The starting design is a nanobody that sits against a helical surface of a regulatory protein from Erwinia, touching it with CDR2 and CDR3. Every structure and outcome described here comes from computation rather than measurement.

Target: MRELNCTEVSLVSGAGTSEVVSSLNTVMETISTTLASTVESLTSATDSREISGLFRKVMSLTGLYTKLTFITNLLSSTITDSSSSEETVTEA

Starting binder: QVQLVETGGGLVQAGGSLRLSCAASGRSISNYNIAWFRQAPGTEREFVALIFKYGTTYYADSVKGRFVISRDNDKNMAYLQMNSLKSEDTAIYYCGANKNPDPFNPKTPGYYDYWGQGTQVTVSS

Residues are numbered sequentially along each chain, not by an antibody scheme. In CDR2, Phe52, Tyr54 and Thr56 gather around target Glu29, while Tyr58 lies against target Thr33 and Ala36. In CDR3, Pro103 meets target Ser32, Leu35 and Tyr65, Phe104 meets target Thr62, and Pro106 rests on target Ala36. Binder Lys107 forms a salt bridge with target Glu40. Each candidate is made from, and compared with, the best design so far, called the template.

Consider N98V and P101L, both in CDR3. Relative to the starting design, predicted affinity is raised, and this candidate becomes the template. Position 98 has no steady target contact before or after, and Leu101 gives up the proline's faint touch on target Tyr65. These contacts do not explain the gain.

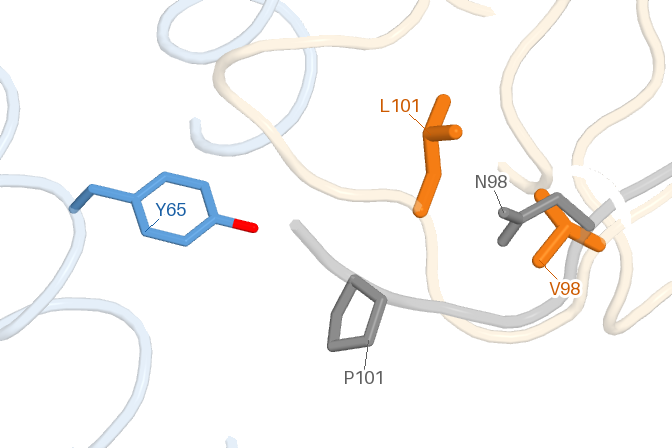
P101L and N98V near target Tyr65, with old side chains in gray, new ones in orange and target residues in blue. Each close-up shows one of several predicted models, with close polar atoms joined by dashes; the text counts only contacts that most of the models share.

After K53S, Y54G, G55T and Y58W, the binder is expected to bind far more loosely. It cannot be placed on the target with confidence. In the template, Tyr54 hydrogen-bonds to target Asn25, and Tyr58 to the backbone of target Ser37. Glycine removes one side chain and tryptophan lacks the other's hydroxyl, so either loss could contribute.

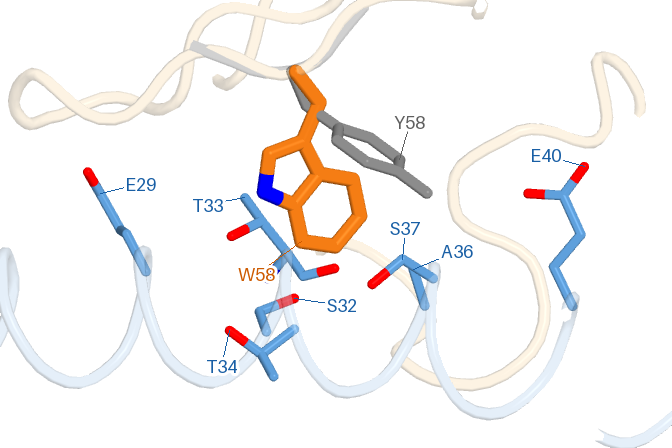
Y58W, laid onto the template's pose, near target Thr33, Ala36 and Ser37.

Modeling suggests that F52L with Y54L greatly loosens binding. No reliable pose emerges. The template's Phe52 covers target Glu29, Ser32 and Thr33, and Tyr54 lies along target Asn25 and Glu29. Leucine is hydrophobic too, but its branched shape may be a poor replacement for a flat ring against this helix.

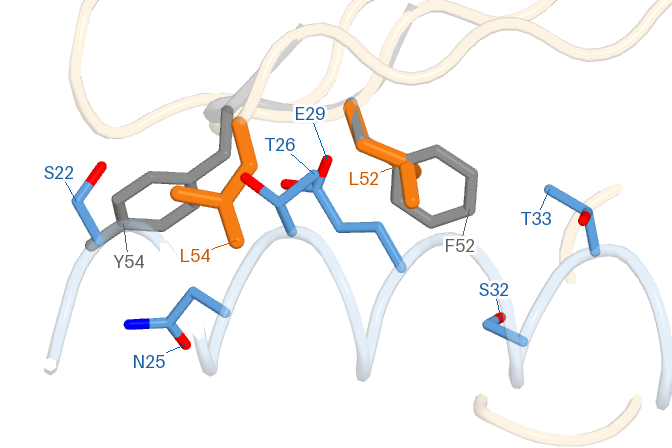
Y54L and F52L, laid onto the template's pose, near target Asn25, Glu29 and Ser32.

The combination of F52N, Y54V, T56R and F104R seems to hurt predicted binding badly. The binder's position becomes uncertain. Arginine might look a good partner for target Glu29, but Thr56 already hydrogen-bonds to it through both backbone and side chain. Three aromatic rings also disappear, including that of Phe104 against target Leu35 and Thr62, so no single cause stands out.

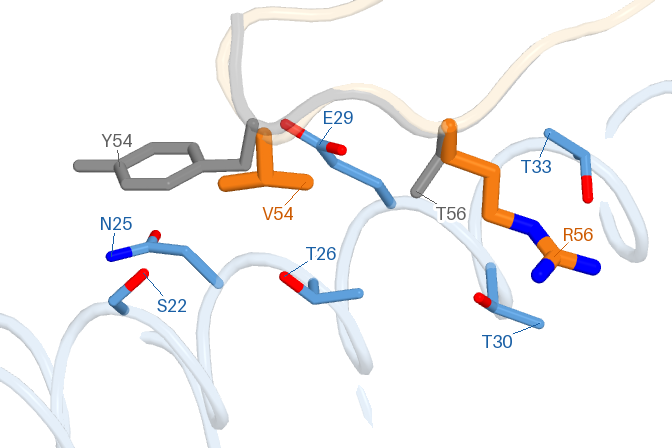
T56R and Y54V, laid onto the template's pose, near target Asn25 and Glu29.

Consider F52N and F104I. Computed affinity is sharply lowered, and no convincing pose remains. Asparagine puts a small polar group where the CDR2 ring covers target Ser32 and Thr33, while isoleucine shortens the reach of CDR3 toward target Leu35 and Thr62. Both loops may be losing their hold at once.

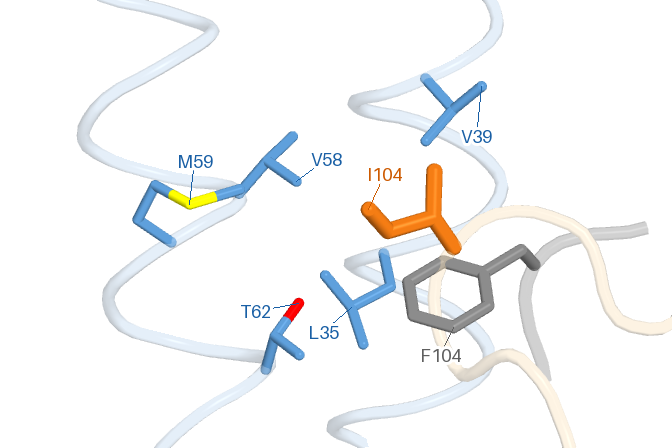
F104I near target Leu35, Val58 and Thr62.

After Y54K, G55K, Y58H and P103D, binding is predicted to be much weaker. The pose is again unresolved. Lysines near target Glu29 offer complementary charge, but both CDR2 tyrosine contacts are replaced. Aspartate also brings a charge to where Pro103 fits against target Ser32 and Tyr65, and burying it could be costly.

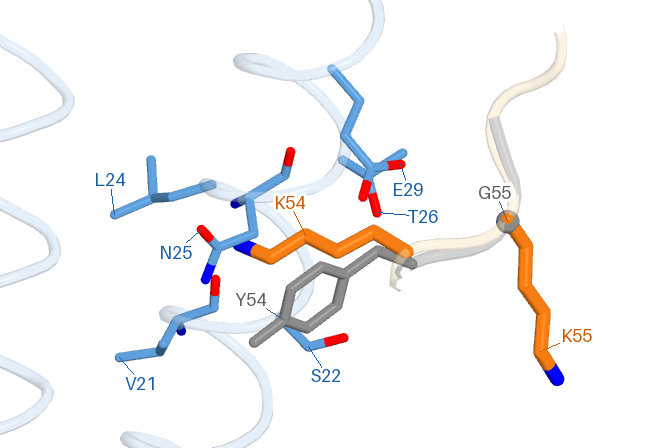
Y54K and G55K, laid onto the template's pose, near target Asn25 and Glu29.

The prediction suggests that F52S, P103T, F104I and P106W together loosen binding severely. There is no dependable pose to inspect. Serine removes most of Phe52's packing surface, and tryptophan adds bulk where Pro106 meets target Ala36. Replacing two prolines may also unsettle the shape of CDR3.

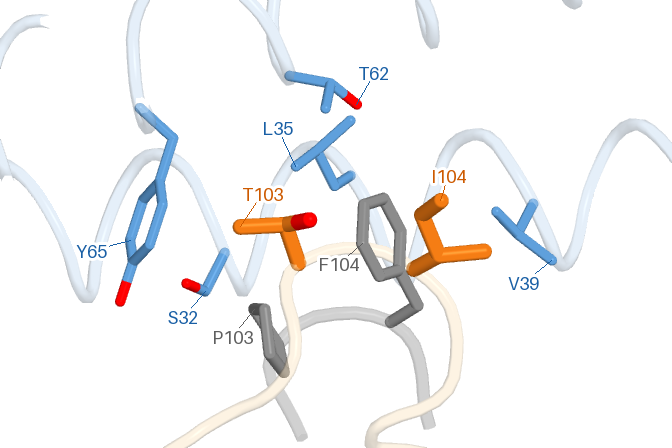
P103T and F104I near target Leu35, Thr62 and Tyr65.

The N105G substitution seems to help predicted binding, and it joins the template. Neither asparagine nor glycine at this CDR3 position holds a steady target contact. The neighbors change instead: Phe104 gains packing against target Val39, while Pro103 loses its packing against target Ser32. Glycine allows backbone angles that other residues disfavor, which may let the loop settle more comfortably.

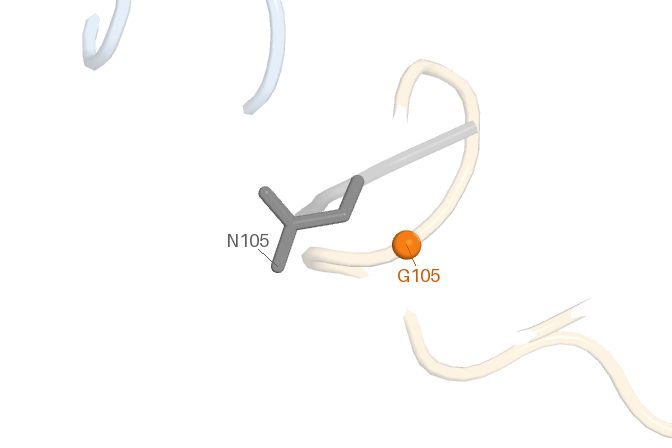
N105G, with no target residue close enough to be drawn.

Consider K99E, D102G, P106I and K107R, all in CDR3. Predicted affinity is raised, and all four are carried forward. Ile106 lies against target Ser32, whereas the proline meets target Ala36, and Arg107 keeps the salt bridge to target Glu40. Binder Pro103 trades its backbone hydrogen bond to target Ser32 for packing against that residue and target Leu35. Glu99 has no steady contact, and Gly102 only grazes target Tyr65. The loop may fit better as a whole, but no one substitution can take the credit.

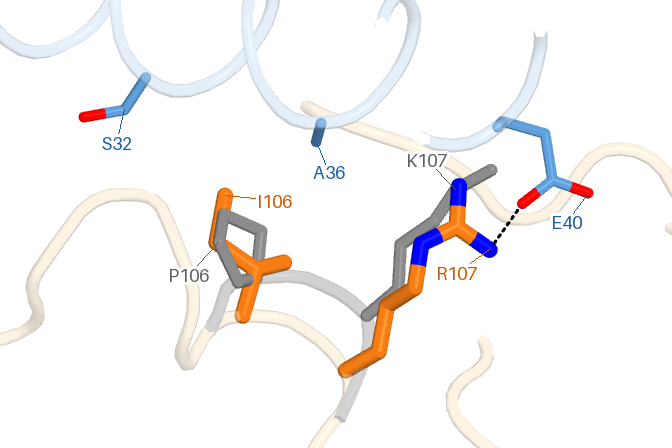
K107R and P106I near target Ser32, Ala36 and Glu40.

After F52R, the binder is expected to bind far more loosely. This lone substitution is enough to leave it without a trustworthy pose. Although arginine could in principle pair with target Glu29, the patch formed by that residue, Ser32 and Thr33 appears to prefer a flat, nonpolar ring to a flexible, charged chain.

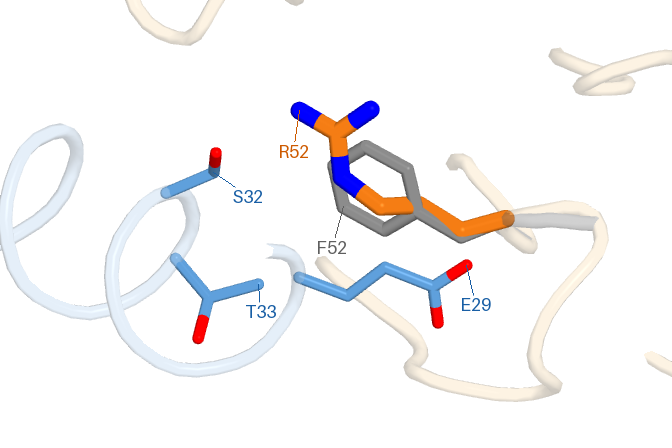
F52R, laid onto the template's pose, near target Glu29, Ser32 and Thr33.

The modeled complex suggests that Y54I, versus the template, greatly loosens binding. Isoleucine still lies against target Asn25 and Glu29 and keeps the backbone hydrogen bond to Glu29. It loses tyrosine's contact with target Ser22 and the hydrogen bond to Asn25, which suggests that reach and a polar tip matter here.

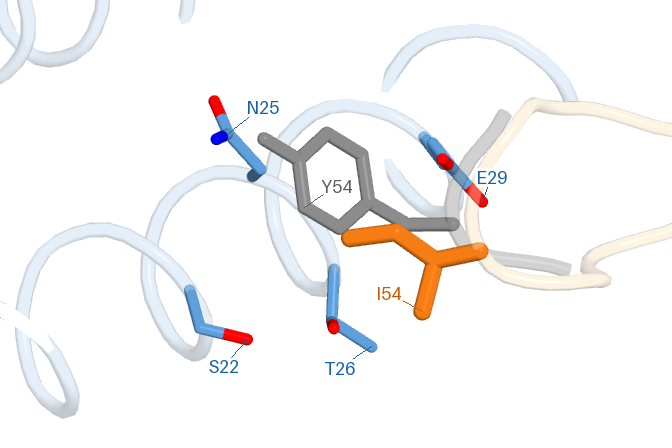
Y54I near target Ser22, Asn25 and Glu29.

The pairing of G102K and R107M seems to do essentially nothing to predicted binding, so the template stays. Met107 replaces the salt bridge with packing against target Ala36 and Glu40, and Lys102 makes a backbone hydrogen bond to target Ser32. Binder Leu101 gains contacts with target Met28, Glu29 and Tyr65, while Pro103 loses its packing against target Ser32 and Leu35. The gains and losses may cancel.

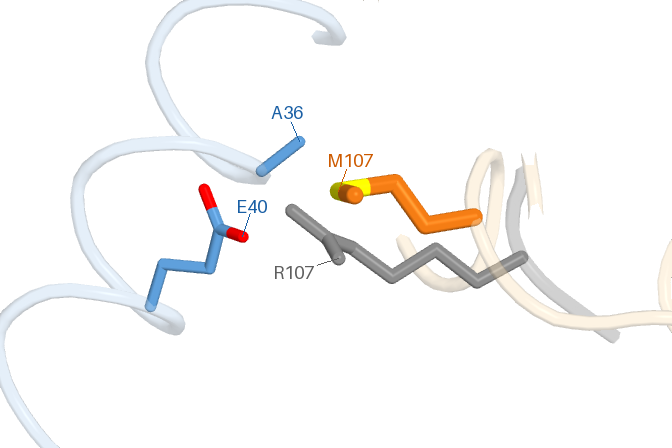
R107M near target Ala36 and Glu40.

Consider Y54H, L101M, G102D and R107F. Relative to the template, computed affinity is greatly lowered. His54 gains a hydrogen bond to target Glu29 but, like isoleucine, misses target Ser22 and the bond to target Asn25. Met101 still just brushes target Tyr65, and Asp102 has no steady contact. Phe107 rests against target Ala36 and Glu40, and binder Tyr58 gains a hydrogen bond to that glutamate. Losing Tyr54 is a plausible cause, though it is not isolated here.

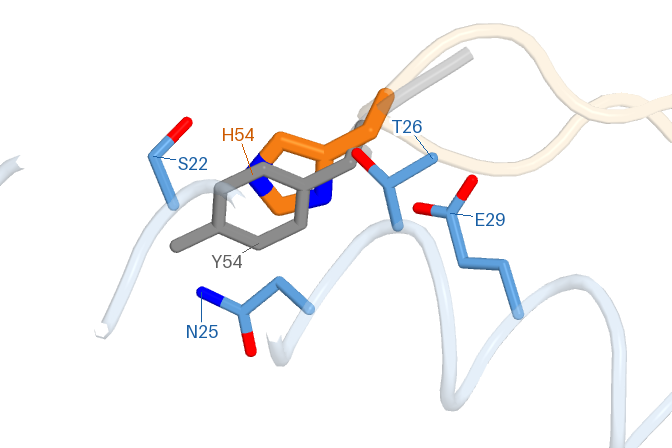
Y54H near target Ser22, Asn25 and Glu29.

After F52H, Y54R, T56S and Y58K, binding is predicted to be far weaker. No credible pose is found. These substitutions replace the CDR2 side chains that follow the target helix from Ser22 to Ser37. Added positive charge near target Glu29 apparently cannot make up for their fit.

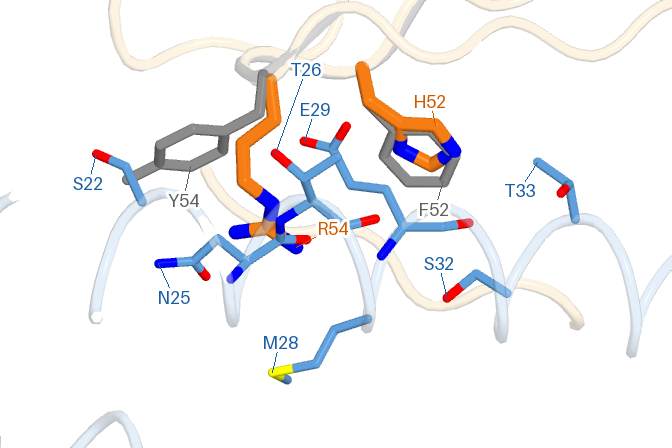
Y54R and F52H, laid onto the template's pose, near target Asn25, Glu29 and Ser32.

Modeling suggests that Y58R alone loosens binding drastically. The binder no longer has a well-defined placement. Tyr58 lays its ring over target Thr33 and Ala36 while hydrogen-bonding to the backbone of target Ser37. Arginine can donate hydrogen bonds, but probably cannot cover these small side chains in the same way.

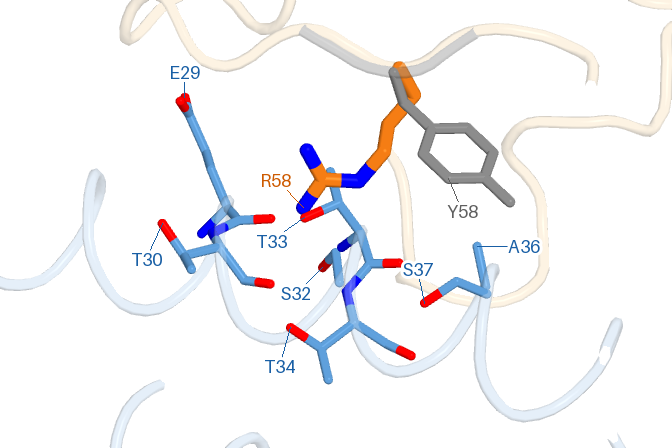
Y58R, laid onto the template's pose, near target Thr33, Ala36 and Ser37.

The R107Q substitution seems to leave predicted binding about where it is, and the template keeps arginine. Glutamine gives up the salt bridge and only skims target Ala36 and Glu40. Together with the methionine candidate, this implies that the bridge contributes little, perhaps because water competes well for both charges.

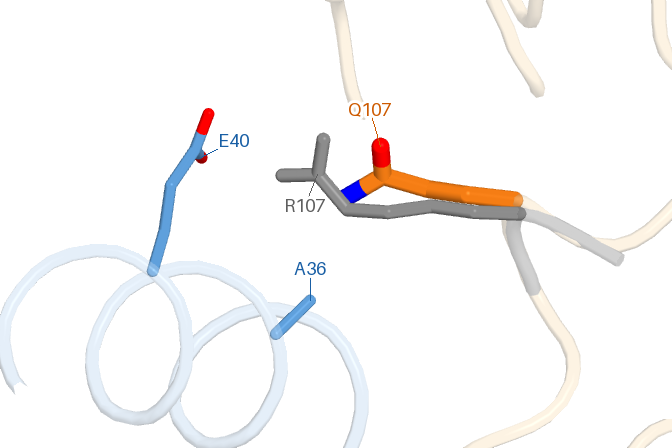
R107Q near target Ala36 and Glu40.

Consider K53N and Y54K. Predicted affinity is lowered. Position 53 only grazes target Glu29 in either form. Lys54 keeps the packing against target Asn25 and Glu29 but loses the Ser22 contact and the Asn25 hydrogen bond, and binder Phe104 slips off target Val58. The drop is milder than with isoleucine, possibly because lysine is longer, although the second substitution clouds the comparison.

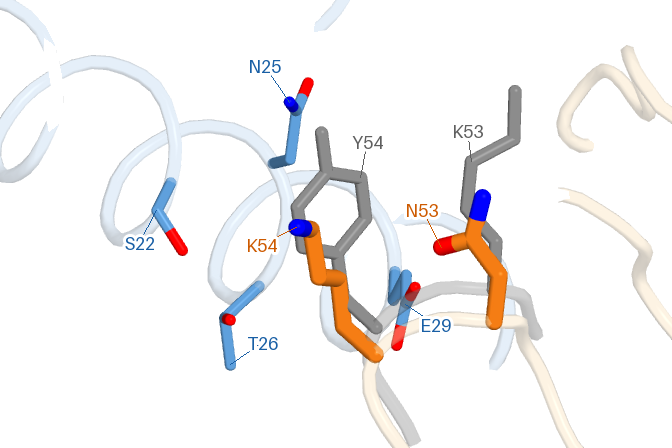
Y54K and K53N near target Ser22, Asn25 and Glu29.

After Y54N, the binder is expected to bind much more loosely. Asparagine hydrogen-bonds to target Glu29 but supplies none of tyrosine's packing. Binder Thr56 also loses its hydrogen bonds to Glu29, and Phe52 loses contact with target Ser32. New contacts from Leu101 to target Tyr65 and from Ile106 to target Thr33 do not compensate. Bulk at position 54 may help hold the rest of CDR2 in place.

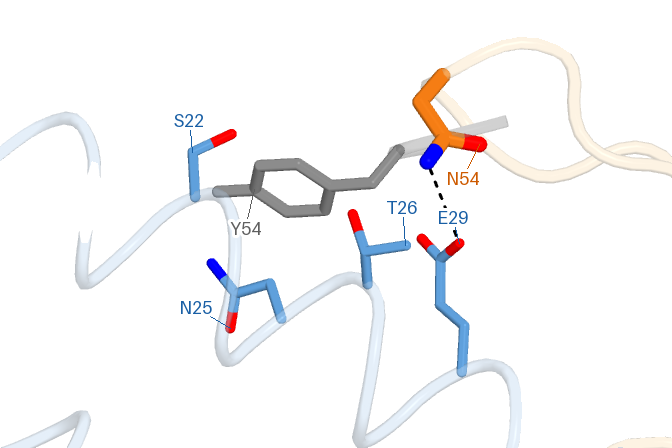
Y54N near target Ser22, Asn25 and Glu29.

The modeled complex suggests that F104S, versus the template, loosens binding. Phe104 reaches from CDR3 into a largely nonpolar patch formed by target Leu35, Val58 and Thr62. Serine makes no lasting contact there, presumably because it is too short and polar.

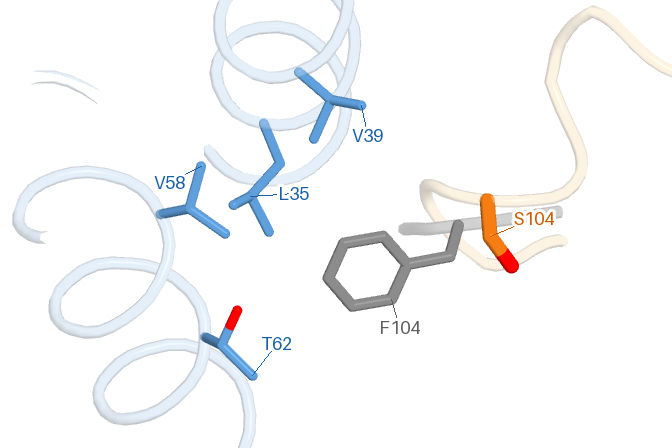
F104S near target Leu35, Val58 and Thr62.

The best design overall is the template carrying N98V, K99E, P101L, D102G, N105G, P106I and K107R, all in CDR3. It is predicted to bind far better than the starting design, with moderate confidence in the modeled interface.

Final binder: QVQLVETGGGLVQAGGSLRLSCAASGRSISNYNIAWFRQAPGTEREFVALIFKYGTTYYADSVKGRFVISRDNDKNMAYLQMNSLKSEDTAIYYCGAVENLGPFGIRTPGYYDYWGQGTQVTVSS

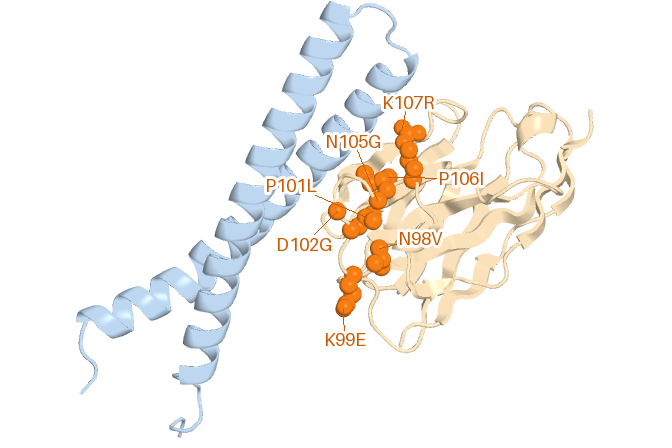
The final complex, with the target in pale blue, the binder in pale orange and side chains that differ from the start as orange spheres.

Against this target, the predictions favor an aromatic CDR2 lying along the helix around target Glu29. That means Phe52 over target Ser32 and Thr33, Tyr54 reaching target Ser22 and Asn25, and Tyr58 covering target Thr33 and Ala36. Single substitutions at each of these positions are very costly. Binder Thr56 adds hydrogen bonds to Glu29, though it is never tested alone.

In CDR3, the predictions favor a large hydrophobic side chain at 104, facing target Leu35, Val58 and Thr62, with glycine beside it at 105. Pro103 and Ile106 supply nonpolar packing near target Ser32, although their separate contributions are unknown. Position 107 tolerates an uncharged residue despite its salt bridge. The changes to avoid are trading the CDR2 rings for smaller or aliphatic side chains, sacrificing them to place positive charge near target Glu29, and making binder position 104 small and polar.